Mutating a minibinder against a Bacillaceae NUDIX domain-containing protein

An arginine on a strand near the target's N-terminus put a positive charge beside the hydrophobic side chains of the binding site. The target was a NUDIX domain-containing protein from Bacillaceae, and the design was a 93-residue minibinder. All structures and binding outcomes were computed, with no experiment behind them.

Target sequence: MQRIANCIIQYEGRILLLKKPRRGWWYLPGGKIIHEELLPDAIKREVYEETGLTVKSPVLRGILTHLVLDEDTYIEKRTMFIFQADSFTGTVNEKSAEGELAWVRVEDLSEMAMDEADRTVIKAVLEKKELLYGTFIYDHRRELQSHKMEFSSNTLS

Starting binder: DPEFEEFLENIIKENPNLSPEAIEFLRRSVRELREILLIVAQQNPGLSPEERKDLRRDVFERFFAALLLEVEDPEEARALRQLAYAFWRYFNQ

Predicted starting complex, target first:
Amino acid sequence: MQRIANCIIQYEGRILLLKKPRRGWWYLPGGKIIHEELLPDAIKREVYEETGLTVKSPVLRGILTHLVLDEDTYIEKRTMFIFQADSFTGTVNEKSAEGELAWVRVEDLSEMAMDEADRTVIKAVLEKKELLYGTFIYDHRRELQSHKMEFSSNTLS
Amino acid sequence: DPEFEEFLENIIKENPNLSPEAIEFLRRSVRELREILLIVAQQNPGLSPEERKDLRRDVFERFFAALLLEVEDPEEARALRQLAYAFWRYFNQ
Repeated sequence: MQRIANCIIQYEGRILLLKKPRRGWWYLPGGKIIHEELLPDAIKREVYEETGLTVKSPVLRGILTHLVLDEDTYIEKRTMFIFQADSFTGTVNEKSAEGELAWVRVEDLSEMAMDEADRTVIKAVLEKKELLYGTFIYDHRRELQSHKMEFSSNTLS
Repeated sequence: DPEFEEFLENIIKENPNLSPEAIEFLRRSVRELREILLIVAQQNPGLSPEERKDLRRDVFERFFAALLLEVEDPEEARALRQLAYAFWRYFNQ
């Protein structure tokens, strides 16, 4: 089971995305949680490594499950933690060795080459402050077959 | 949360056929649930005691529902369901 932590970093109506050279897709900064590190520490480490920014007080906004099915067998399982930060120090170098970094307007997300699941999650997190839960099920060709997302409620019983 | 460790150790004792990998999965899962509950509590300091209890229960229920989707081995699934029941009793006090 892989555990991944990604961060929505906001600044003046924009979010920071990283374009990776292999597929030319845009991703949230983040990556695998290593060893026994705590979730906020994993986010700060991954964001710094990829962008040069030090995020302050990242807020957990989502707990997502990604499953890849081959018939009745799960062949890939990931837990993805989505954080949000609007406070940071440092300056992004848009021409880093890790790939291309860009501040993208939220309204331009529909035009970005990125996983539709990621786009959907970003929009949901930006709409509400409650904790987002989601399950995304892919087939063995990694095509999204179904998903469900729900926000927590302050009055849940 | 010393009860979390006690629940885990009791389930391990009750399921002697669990592999070392399955036991480590259960330990990581309990540790992760504890961390998430701490983070969520810190992020919501203005909740009433009743609202906090409801939020913790919601996190627990969704966390274990997701874990049960991941487990294929019948012995692991049985152990995980027993663990979920122990936590259910705890969060519904």

The binder met the target mainly through helices 2 and 3. Each variant carried binder mutations made on the running best, initially the starting design.

The first variant combined L69F and E70K in helix 3. Leu69 had grazed target Leu67, Tyr74 and Thr135, while Glu70 had rested against target Met1 and Lys77, its backbone hydrogen-bonding to the latter. The pair greatly worsened predicted binding and was dropped. No reliable pose emerged. A lysine near target Lys77 may have been repelled, but the bulkier phenylalanine could also have contributed.

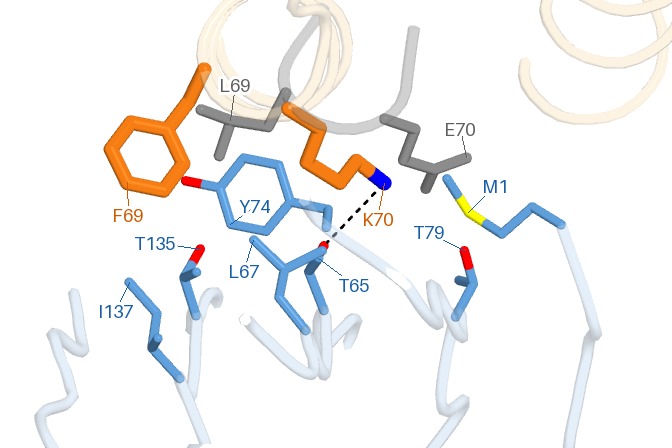
L69F and E70K near target Met1, Leu67 and Tyr74, with old side chains gray, new ones orange and target residues blue. Only one of the repeated predictions is pictured each time, with dashes for its possible hydrogen bonds; the description keeps to bonds found in a majority of the models.

E32V, in helix 2, came with L69A. Glu32 had formed a salt bridge with target Arg3 and lain against Phe81, whereas Leu69 had made only glancing contacts. Predicted binding deteriorated sharply. Val32 kept only target Phe81, and Ala69 had no lasting partner. The lost charge pair was a likely cause, though neither mutation was tested alone.

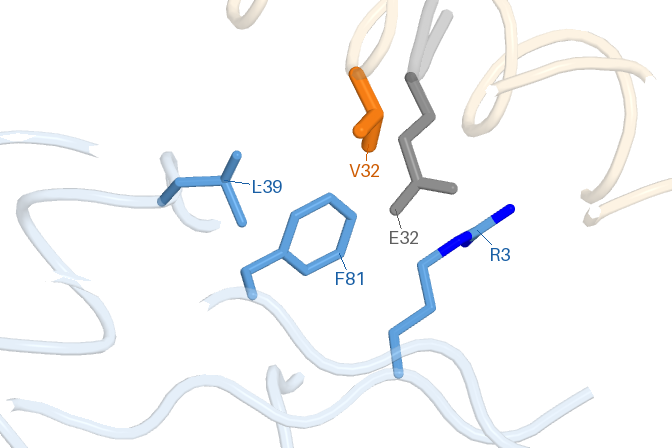
E32V beside target Arg3, Leu39 and Phe81.

D58E lengthened a helix 3 aspartate that had touched and hydrogen-bonded to target Tyr133. The computed effect was favorable, and this became the running best. Glu58 kept Tyr133 and added hydrogen bonds to target Ser152, Asn154 and the Ser153 backbone. Binder Asn44 and Leu55 gained contacts with the same C-terminal tail, although Arg62 lost its packing against target Glu150. The extra methylene probably brought the carboxylate within reach of the tail.

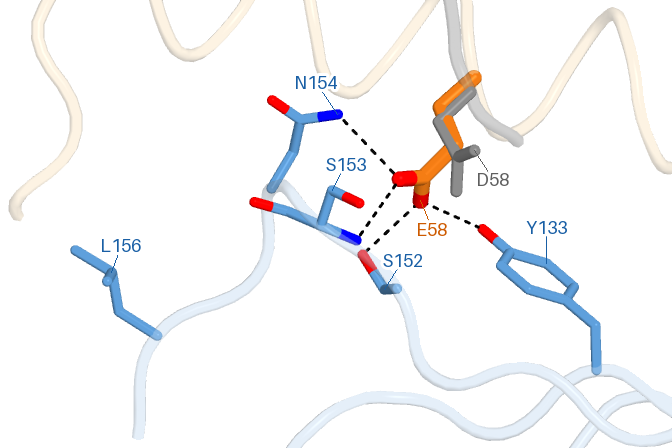
D58E with target Tyr133, Ser152, Ser153 and Asn154.

L67Q replaced a helix 3 leucine that had no persistent target contact. Predicted affinity stayed about level, and the mutation was not kept. Gln67 hydrogen-bonded to target Lys77, perhaps gaining little over the bonds both could make with water.

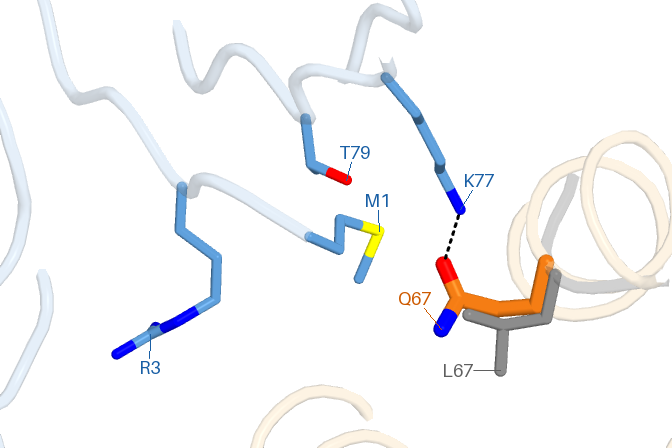
L67Q near target Met1, Arg3, Lys77 and Thr79.

L55V and R62Q both altered helix 3. Leu55 had lain against target Asn154 and Thr155, and Arg62 had touched target Tyr133 and paired with Glu150. Modelled affinity fell far below the running best. Val55 retained only Asn154 and Gln62 only Tyr133. Binder Asn44 also lost the tail, and Glu58 its hydrogen bond to Tyr133. The missing salt bridge and looser tail may both have mattered.

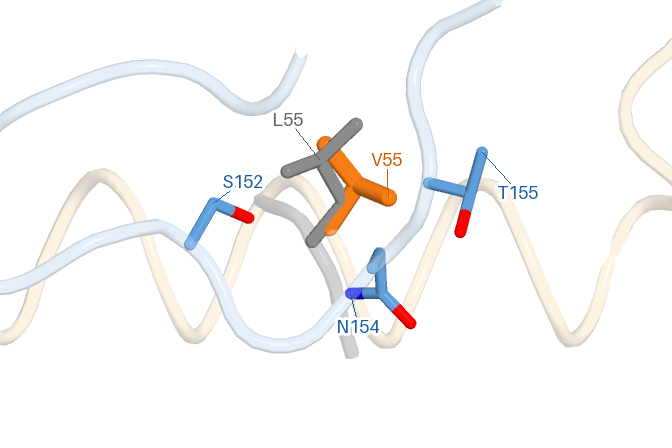
L55V beside target Ser152, Asn154 and Thr155.

E58Q put an amide in place of the carboxylate linking target Tyr133 to the tail. Relative to the running best, it weakened the predicted association. Gln58 contacted only target Ser153, and binder Leu55 lost target Thr155. Since glutamine has similar reach, the network seemed to need the charge or the paired acceptor oxygens of glutamate.

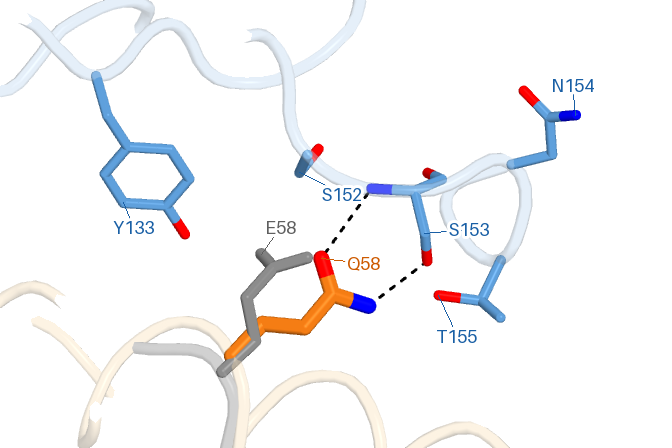
E58Q with target Tyr133 and Ser152 through Thr155.

E35S was paired with L69Y. Glu35, in helix 2, had leaned on target Leu38 and Leu39 and hydrogen-bonded to the Leu39 backbone, while Leu69 had brushed target Tyr74. Together they worsened predicted binding. Tyr69 settled against target Leu67 and Tyr74 and bonded through its backbone to Lys77, but Ser35 scarcely reached its two leucines and lost the hydrogen bond. That loss may have outweighed the new aromatic contacts.

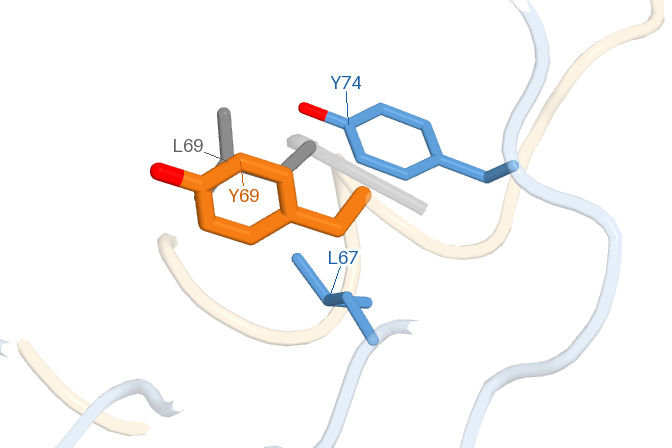
L69Y beside target Leu67 and Tyr74.

R28Q and N44S changed a helix 2 arginine lying close to the like-charged target Arg3, and a loop asparagine that touched target Thr155 and bonded to the Leu156 backbone. Modelled binding deteriorated. Gln28 only skimmed target His35, and Ser44 target Leu156. Binder Ile36, Leu47 and Leu55 also lost packing. Any relief of repulsion apparently failed to cover these losses.

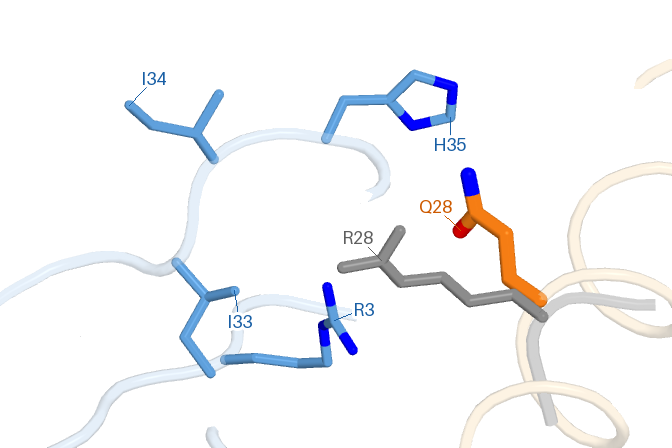
R28Q near target Arg3, Ile33 and His35.

E32R and R62I replaced the salt-bridge partners of target Arg3 and Glu150, respectively. The predicted effect was strongly unfavorable. The binder could not be placed with confidence, so its new contacts were unknown. Removing both charge pairs while setting arginine against arginine was a plausible explanation.

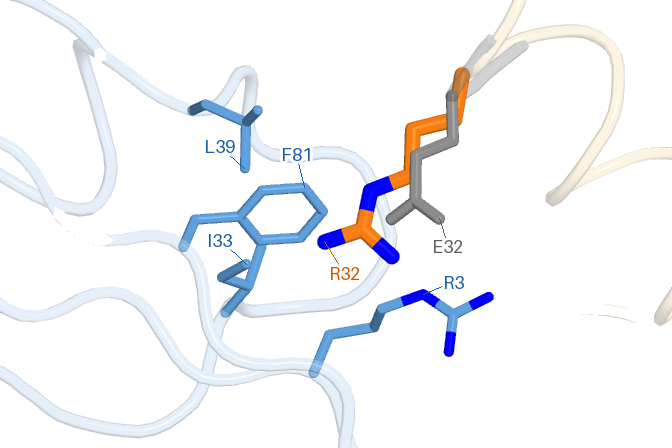
E32R, laid onto the earlier design's pose, with target Arg3, Leu39 and Phe81.

E35Q and R62K came next. Glu35 had contacted target Leu38 and Leu39, and Arg62 target Tyr133 and Glu150. Predicted affinity went up, and both mutations joined D58E in the running best. Gln35 kept the Leu38 contact and the Leu39 backbone bond, and Lys62 kept the packing and salt bridge. Elsewhere, binder Glu24 bonded to target His35 and Glu70 paired with target Arg3, while Glu32 left target Phe81. The mutated residues' own contacts did not explain the gain.

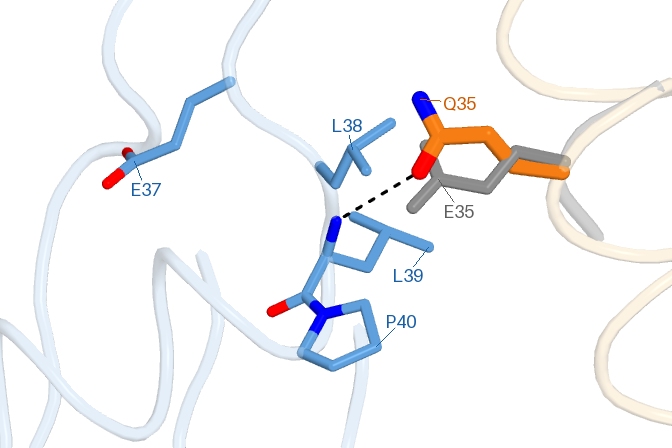
E35Q beside target Glu37, Leu38, Leu39 and Pro40.

E32D and E70Q changed two glutamates paired with target Arg3. Glu70 had also touched target Met1 and hydrogen-bonded to Thr79 and, through its backbone, Lys77. Computed affinity rose above the running best, and both mutations were carried forward. Asp32 held its salt bridge. Gln70 gave up its own but kept the other contacts and added packing against target Thr65 and Lys77, while binder Lys62 gained packing against target Glu150. One acid may have sufficed for Arg3, though the two mutations' effects were not separated.

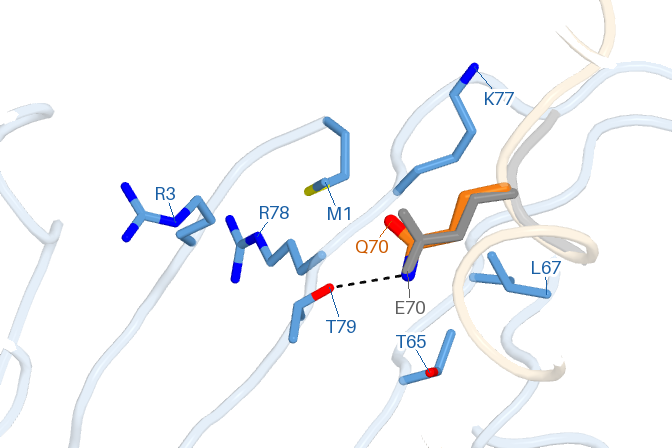
E70Q among target Met1, Arg3, Thr65, Lys77 and Thr79.

Q35E and K62R restored two starting residues. Gln35 had contacted target Leu38 and Leu39, and Lys62 target Tyr133 and Glu150. The predicted association was essentially unaltered, so the running best stood. Glu35 and Arg62 made the same contacts, suggesting that the earlier advantage of glutamine and lysine depended on the surrounding sequence.

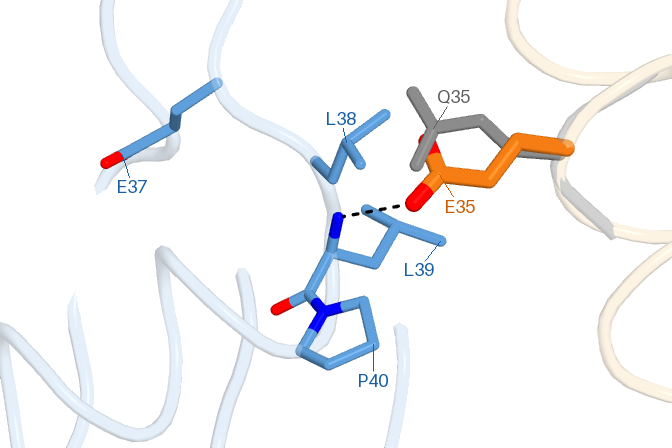
Q35E with target Glu37, Leu38, Leu39 and Pro40.

I36V shortened a helix 2 residue seated against target Ile63 and Phe81, and K62E reversed the charge facing target Glu150. The combination worsened modelled binding. Val36 kept both partners and added target Leu60, and binder Phe63 reached Phe81. Glu62 still touched target Tyr133 but sat near Glu150, making repulsion in place of a salt bridge the likelier cause.

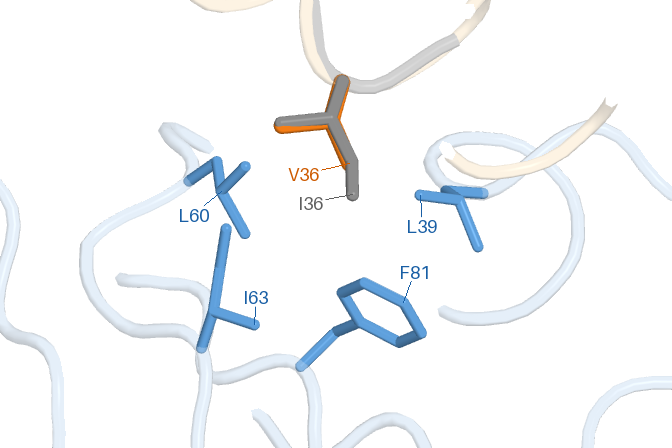
I36V among target Leu39, Leu60, Ile63 and Phe81.

L55Y and E58T replaced the leucine lying against target Asn154 and Thr155 and the glutamate bonded to target Tyr133 and the tail. Predicted binding declined. Tyr55 found no stable contact, and Thr58 hardly reached Tyr133. Binder Asn44 lost the tail, and Glu72 its packing against target Tyr74. Threonine was probably too short, and tyrosine may have fitted poorly.

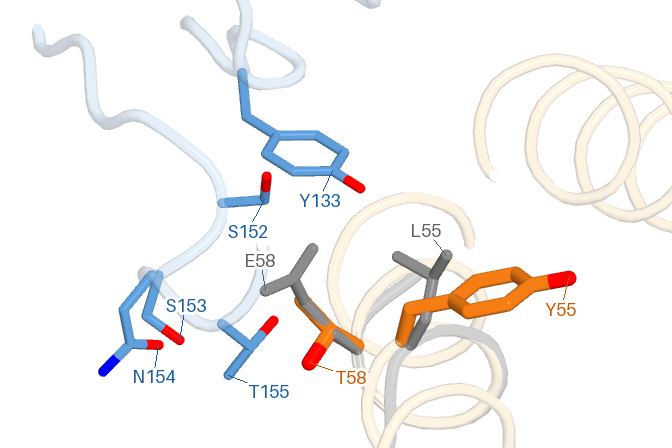
L55Y and E58T near target Tyr133 and Ser152 through Thr155.

Q43M came with L55S. Gln43, in helix 2, had touched target Val59 and Leu60 and hydrogen-bonded to the Leu60 backbone, while Leu55 had contacted target Asn154 and Thr155. The computed effect was very unfavorable. Met43 kept only Val59, and Ser55 only Asn154. Binder Glu58 traded a bond to the Asn154 backbone for one to target Ser153. The lost backbone bonds and packing presumably outweighed a salt bridge gained from Arg31 to target Glu36 and a contact from Asp32 to target Phe81.

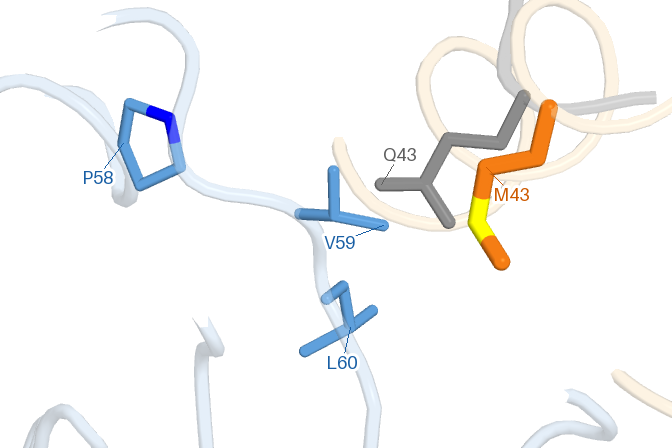
Q43M beside target Pro58, Val59 and Leu60.

The overall best design carried E32D, E35Q, D58E, R62K and E70Q. It had a confidently modelled interface and was predicted to bind far better than the start.

Final binder: DPEFEEFLENIIKENPNLSPEAIEFLRRSVRDLRQILLIVAQQNPGLSPEERKDLRREVFEKFFAALLLQVEDPEEARALRQLAYAFWRYFNQ

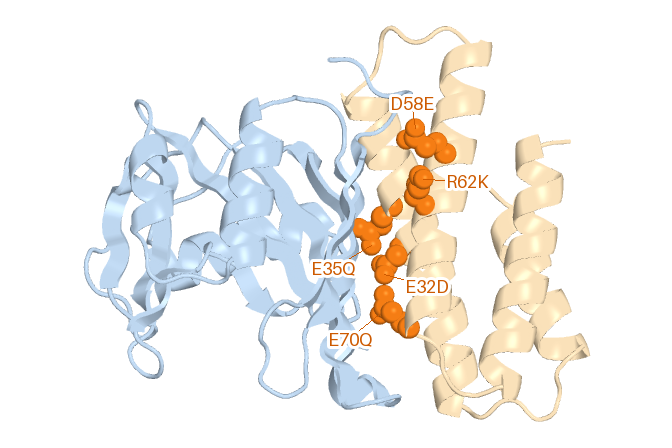
The final complex, with the target pale blue, the binder pale orange and side chains that differ from the start as orange spheres.

The predictions favored complementary charges: an acid at binder position 32 for target Arg3, and lysine or arginine at 62 for target Glu150. The clearest single preference was glutamate at 58, which engaged target Tyr133 and the tail better than aspartate or glutamine, with binder Asn44 and Leu55 alongside. Favored designs also reached the target backbone through Gln43 and either glutamine or glutamate at 35, and the best placed glutamine at 70 against the target's strands. Binder Ile36 and Ile39, the latter never varied, covered the hydrophobic patch around target Leu39, Leu60, Ile63 and Phe81. Mostly on the evidence of paired mutations, the predictions disfavored removing or reversing the charges at 32 and 62, placing lysine at 70, shortening the side chains at 35, 44, 55 or 58, and giving up the amide at 43.